User: What surface of this DUF5064 family protein does the starting minibinder cover?

Target: MYEPGHLHITHVALQPSEVSYDIHLRYEVNEDPKEGTSMHFTMQGQINDKPFEEQFQLTRDLAFNFAHDASRIAIRHGLPNSASLPIAQHKDYDRIFADIRDKLHAKPGDPVKPEHLE

Starting binder: DEDLAELIRNFAKENIPNFENEDEVIDIAIELISEFRKKYGDGKKLSKKFIRKMFRFAFILYLLAQQ

The two are predicted to dock like this:
Amino acid sequence: MYEPGHLHITHVALQPSEVSYDIHLRYEVNEDPKEGTSMHFTMQGQINDKPFEEQFQLTRDLAFNFAHDASRIAIRHGLPNSASLPIAQHKDYDRIFADIRDKLHAKPGDPVKPEHLE
Amino acid sequence: DEDLAELIRNFAKENIPNFENEDEVIDIAIELISEFRKKYGDGKKLSKKFIRKMFRFAFILYLLAQQ
Repeated sequence: MYEPGHLHITHVALQPSEVSYDIHLRYEVNEDPKEGTSMHFTMQGQINDKPFEEQFQLTRDLAFNFAHDASRIAIRHGLPNSASLPIAQHKDYDRIFADIRDKLHAKPGDPVKPEHLE
Repeated sequence: DEDLAELIRNFAKENIPNFENEDEVIDIAIELISEFRKKYGDGKKLSKKFIRKMFRFAFILYLLAQQ
């Protein structure tokens, strides 16, 4: 299930070779008069009943480039060589990255600070 | 980068052991983190903590691509 700023995906493994998960990915724009525009990502939920919560923040230009590269890489790995079905199978994918690009158009970003990568 | 790949394989064993598509997730994570390091890392290393965060993000992207 997807809505702007929030992806929620769930699966119950049917075989031992699968993974059960209940995952929320959230992203939002932070604007600071001195630090500029950045995007905050939160990943929370559980994988095989092990809970996690992780977050990271990227400046506007870095967040935009990251979203573009992540989308391109995932599509390449998820597509067969014939590529006859990619549009239909990646609809929520395209919505997420389009929404990230829309949210970031407001202002130029600042360089990433080292402490933001911890 | 060989050190990066080893770290990512260890994260995969820790988080998604025996997952049938573990190698595909590892490949996505290596490529994503390598691209990020290339664009951001001007002589700077990414922390193990941040690489773990990127691994989880790569896993989420993989799951999304499978839907």

Reply: It covers a largely hydrophobic patch where the target's strands meet its helices. The binder's third helix lies against target residues including Ile23, Met43, Phe56 and Tyr93, while its second follows the target's helical surface from Leu62 to His77. A binder loop reaches the target's Ser17 and Val19. All structures and outcomes here come from prediction, and real binding may differ.

User: Do the substitutions E24Y and Y40Q together loosen the binder's hold on the target?

Reply: No, the predicted hold is about the same, so the starting design remains the incumbent, the best so far. Binder Glu24 rests on target His77 and binder Tyr40 on target Leu62, whereas their replacements only graze those residues. Neither contact appears essential.

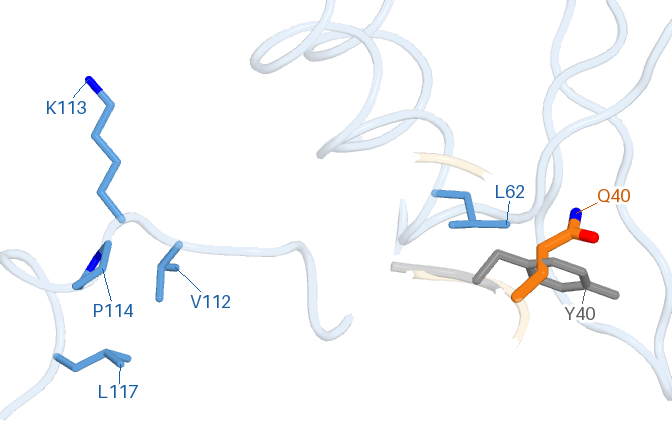
Y40Q near the target's Leu62 and Leu117, with the old side chain gray, the new one orange and target residues blue. Throughout, dashed lines are the polar contacts of just the one model drawn; the text counts only contacts that most of the models share.

User: Might the E31D candidate be expected to bind more poorly?

Reply: No, binding should be similar, and the incumbent stays. Like glutamate, the binder's Asp31 touches target Ile73, forms a salt bridge with Arg76 and hydrogen-bonds to His77. The shorter acid evidently still reaches its partners.

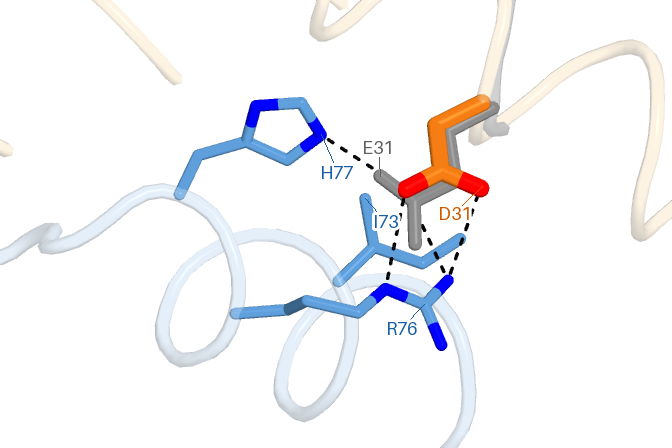
E31D beside the target's Ile73, Arg76 and His77.

User: Is F57L likely to strengthen binding?

Reply: No, it is probably neutral, and it is not kept. Leucine meets the same target residues as the binder's Phe57: Leu25, Met43 and Phe66. This greasy pocket seems to accept a hydrophobic side chain without requiring a ring.

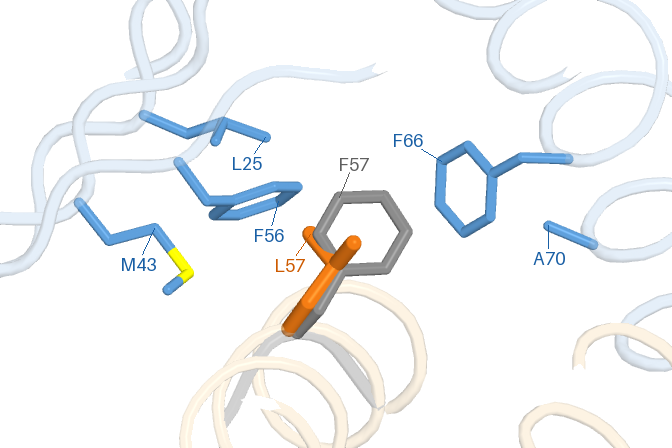
F57L among the target's Leu25, Met43, Phe56 and Phe66.

User: With R56Q, would you call the result a stronger or weaker binder?

Reply: Neither; it is predicted to be comparable, so arginine stays. The binder's Arg56 lies along target Met43 and Phe52 and pairs with Glu54. Glutamine keeps the packing against Met43 and Phe52 but gives up the salt bridge, suggesting that this charge pair is dispensable.

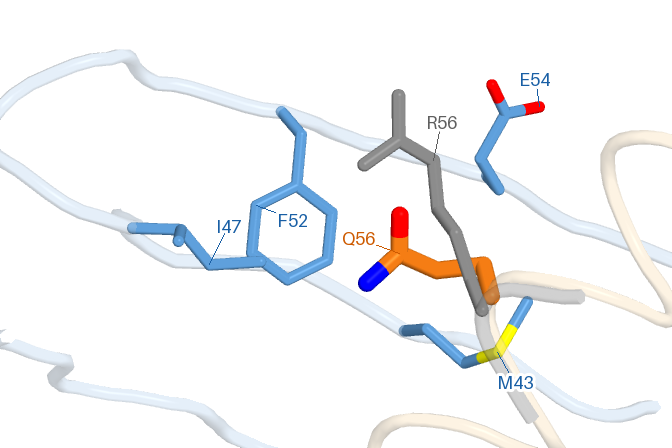
R56Q beside the target's Met43, Phe52 and Glu54.

User: Would K39Q leave the binder binding any differently from the incumbent?

Reply: No, essentially no differently in the model, and the incumbent stands. On the second helix, binder Lys39 forms a salt bridge with target Asp69, while glutamine leans on target Leu62 instead. The exchange appears roughly even.

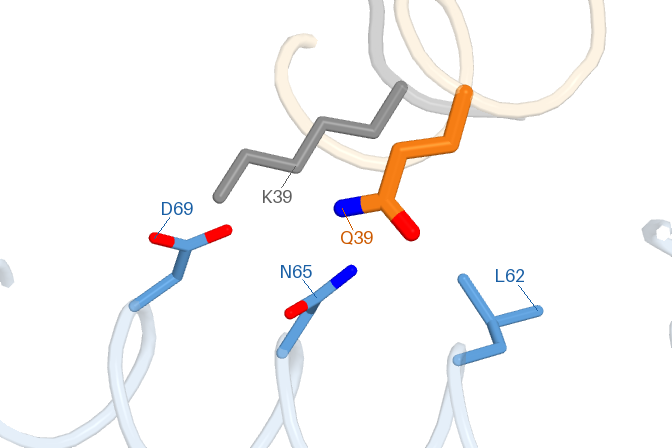
K39Q near the target's Leu62, Asn65 and Asp69.

User: Do F19R and R56E together reduce the hold?

Reply: Yes, the predicted hold is reduced, and both are dropped. The binder's loop residue Phe19 covers target Glu18 and Val19, but arginine finds no lasting partner, and the loop's backbone hydrogen bond from Glu20 to target Ser17 disappears. Binder Glu56 leaves target Met43 and Phe52 and brings negative charge next to target Glu54. Either substitution could be responsible.

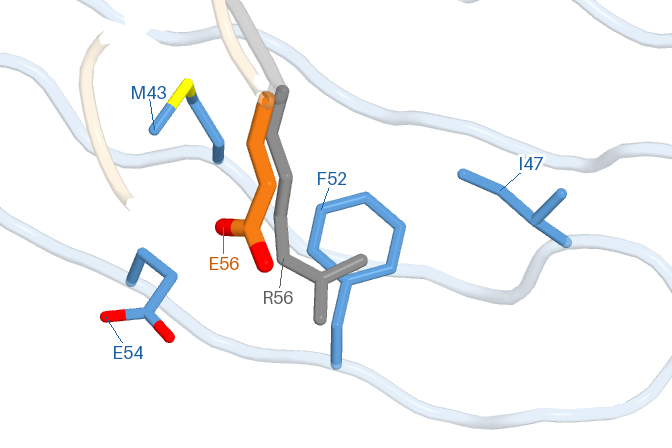
R56E near the target's Met43, Phe52 and Glu54.

User: Might a candidate with N15F and A65S bind more poorly?

Reply: No, it should bind better, and it becomes the incumbent. Binder position 15, on the first helix, only brushes target Ile47 as either residue. Binder Ser65 stays lightly against target Ala74, His90 and Tyr93 and now also approaches Gly78, while binder Ile60 gains contact with target Leu25. These small shifts do not clearly explain the gain or show which substitution supplies it.

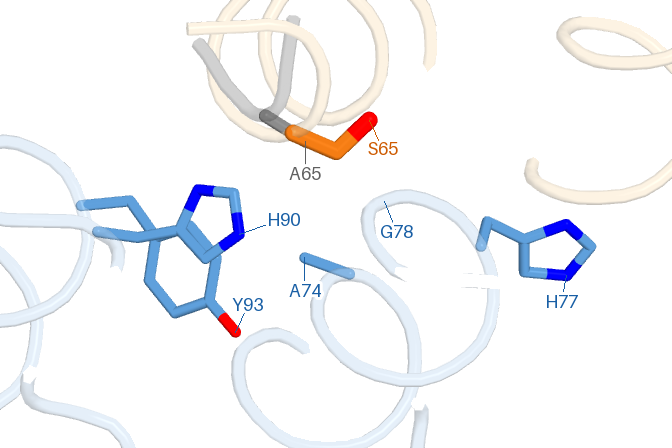
A65S near the target's Ala74, His77, Gly78 and Tyr93.

User: Is F15L likely to strengthen binding?

Reply: No, it probably weakens it, so the binder keeps Phe15. Both side chains scarcely reach target Ile47, yet with leucine the nearby binder loop loses contacts with target Ser17 and Glu18, and binder Ile60 leaves target Leu25. The ring may act indirectly, by supporting the binder's shape.

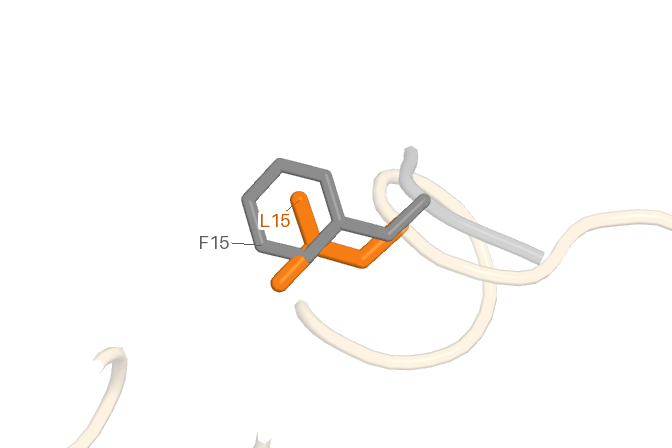
F15L, with no target residue close enough to be drawn.

User: Would N18R make a stronger or weaker binder?

Reply: Weaker, by prediction, and it is set aside. The binder's loop residue Asn18 skims target Pro16 and Ser17, and arginine skims only Ser17. Farther away, binder Phe59 loses target Ile23 and binder Ile60 loses target Leu25, though other contacts form. The cost may come from altered seating, as the local contacts explain little.

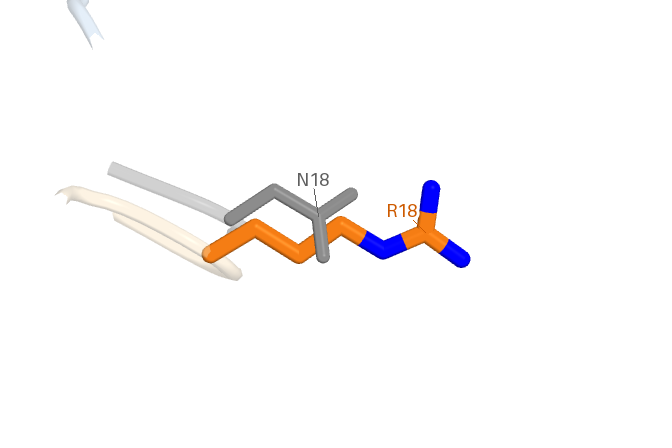
N18R, with no target residue near enough to show.

User: Would M54F bind any differently from the incumbent?

Reply: Yes, more weakly in the model, so methionine stays. Either residue at binder position 54 sits against target Phe56 and Phe66, so the contacts do not explain the loss. Flexible methionine may simply fit those rings better than a rigid phenylalanine does.

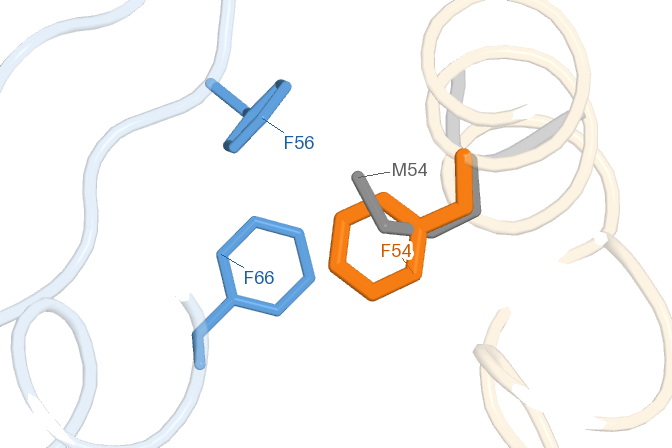
M54F against the target's Phe56 and Phe66.

User: Does I16L reduce the binder's hold?

Reply: No, the predicted hold becomes firmer, and this candidate is the new incumbent. The binder's Ile16 touches target Val19, while leucine reaches both Val19 and Ile47. Branching farther from the backbone may suit this hydrophobic edge. Elsewhere, binder Glu24 gains a hydrogen bond to target His77, and binder Ile28 meets target Ile73.

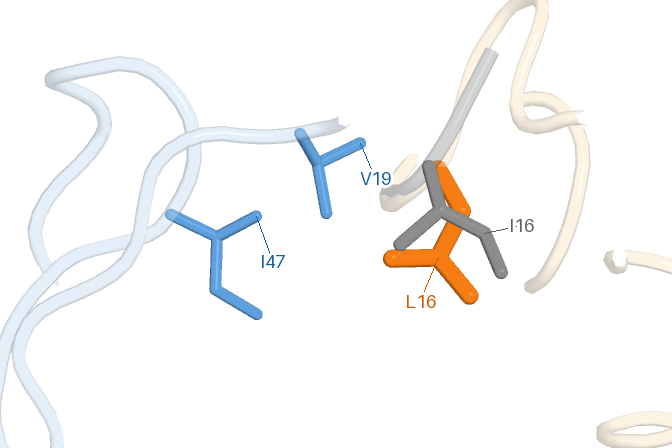
I16L beside the target's Val19 and Ile47.

User: Might F59Q be expected to bind more poorly?

Reply: Yes, much poorer binding is expected, and the incumbent stays. The binder's Phe59 spans target Val19, Tyr21, Ile23 and Ile47, whereas glutamine retains only Ile47. The binder loop's backbone bond to target Ser17 also goes. A smaller, polar side chain probably leaves this hydrophobic hollow poorly filled.

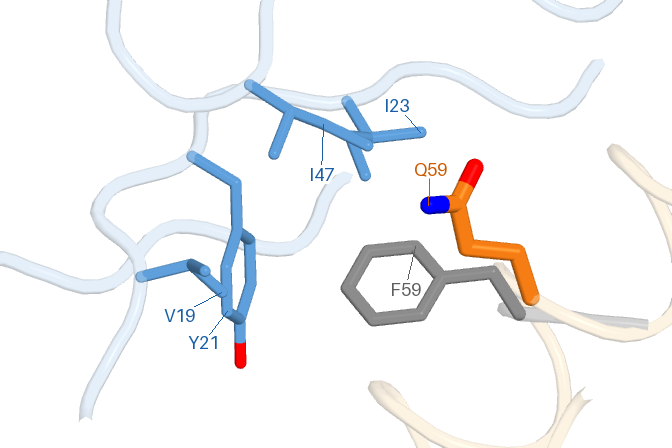
F59Q among the target's Val19, Tyr21, Ile23 and Ile47.

User: Are E31L and F59L together likely to strengthen binding?

Reply: No, they probably weaken it, and neither is kept. Binder Leu31 still touches target Ile73 but cannot make glutamate's salt bridge to Arg76 or hydrogen bond to His77. Binder Leu59 only grazes target Ile47, leaving the rest of phenylalanine's hollow. Both losses are plausible causes, and their shares cannot be separated.

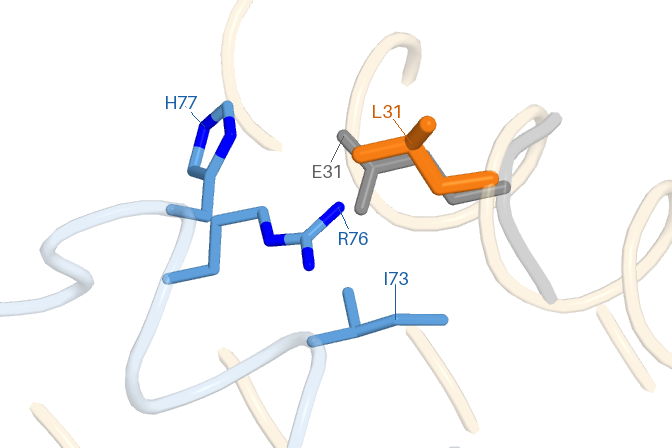
E31L beside the target's Ile73, Arg76 and His77.

User: With L16I and R56K, would you call the binder stronger or weaker?

Reply: Weaker, as modelled, so the incumbent holds. Binder Lys56 reproduces arginine's contacts with target Met43, Phe52 and Glu54, salt bridge included. Binder Ile16 loses target Val19 and hardly reaches Ile47. Undoing the earlier gain at position 16 is the likelier cause, though lysine may contribute.

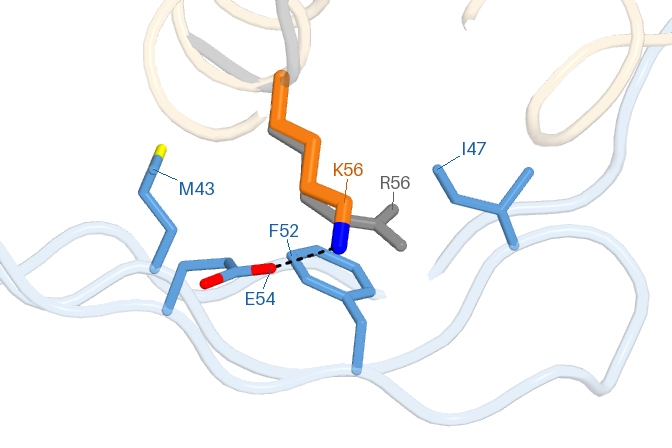
R56K near the target's Met43, Phe52 and Glu54.

User: Would S65N change binding relative to the incumbent?

Reply: Yes, it is expected to bind more weakly, and serine stays. In the incumbent, binder Ser65 nestles against target Ala74 and His77. Asparagine trades that packing for a hydrogen bond to the backbone of His77, and binder Ile28 loses target Ile73. The space may favor a small residue despite the bond on offer.

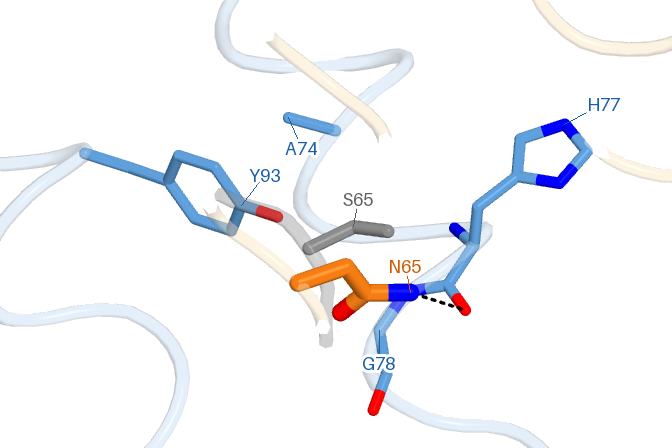
S65N near the target's Ala74, His77, Gly78 and Tyr93.

User: Does I28Q loosen the hold?

Reply: Yes, the predicted hold is greatly reduced, and the substitution is dropped. The binder's Ile28 rests on target Ile73 and His77. Glutamine touches both, and Ala74 too, but probably pays for placing a polar amide on a mostly nonpolar surface. The distant binder loop also loses contacts with target Glu18 and Val19.

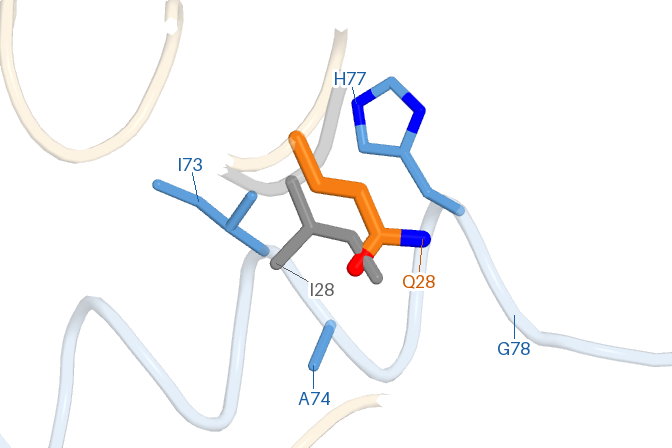
I28Q against the target's Ile73, Ala74 and His77.

User: Might the L64W candidate bind more poorly?

Reply: Yes, poorer binding is expected, so leucine remains. Binder Leu64 fits against target Leu7, Tyr93 and Ile96. Tryptophan keeps these and adds Tyr2, Ile9 and Asp92, but the binder loses loop contacts and the hydrogen bond from its Glu24 to target His77. The bulky ring may shift the whole binder out of its preferred position.

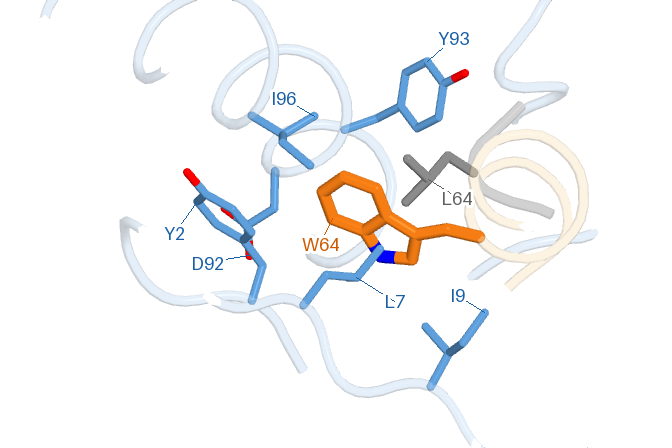
L64W among the target's Tyr2, Leu7, Ile9, Asp92, Tyr93 and Ile96.

User: Is K39N likely to strengthen binding?

Reply: Yes, likely, and it becomes the incumbent. Binder Lys39 touches target Asn65 and forms a salt bridge with Asp69. Asparagine keeps the Asn65 contact and hydrogen-bonds to Asp69 instead, though binder Leu16 loses target Val19. A short amide may make this polar contact with less loss of flexibility, whereas the longer glutamine, in an earlier design, turned toward target Leu62.

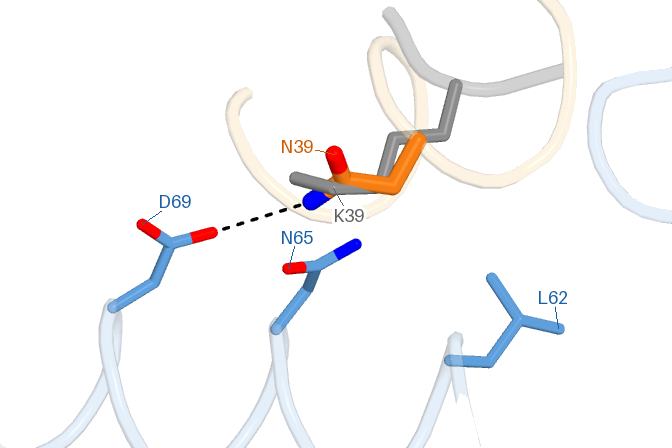
K39N near the target's Leu62, Asn65 and Asp69.

User: Which design comes out best, and what does this target want from a binder?

Reply: The best carries N15F, I16L, K39N and A65S. It is predicted to bind far better than the start, with a confidently modelled interface.

Final binder: DEDLAELIRNFAKEFLPNFENEDEVIDIAIELISEFRKNYGDGKKLSKKFIRKMFRFAFILYLLSQQ

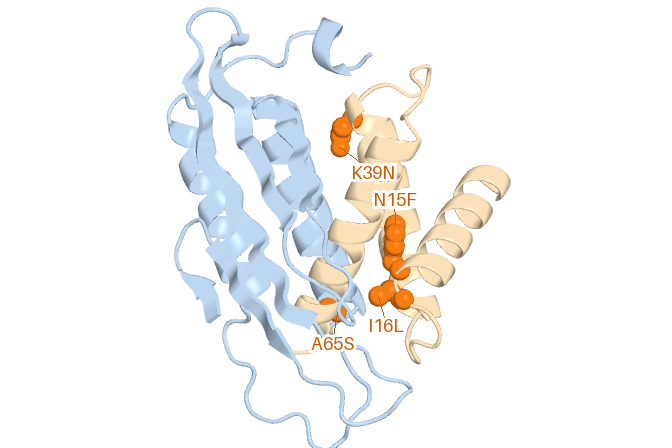
The whole final complex, with the target pale blue, the binder pale orange and side chains that differ from the start as orange spheres.

The predictions favor well-fitted hydrophobic side chains, above all binder Phe59 against target Val19, Ile23 and Ile47, and binder Ile28 against target Ile73 and His77. They also prefer flexible methionine at binder position 54, leucine at 16 and 64, and phenylalanine at 15, while 57 accepts phenylalanine or leucine.

Around that core, they favor an acid of either length at binder position 31 facing target Arg76 and His77, asparagine at 39 facing target Asp69, asparagine at 18 and a small residue at 65. Binder position 56 does not appear to need its charge, although an acid beside target Glu54 is suspect.

They argue against glutamine at binder positions 28 and 59, arginine at 18, and extra bulk at 54, 64 or 65, even where it brings new contacts.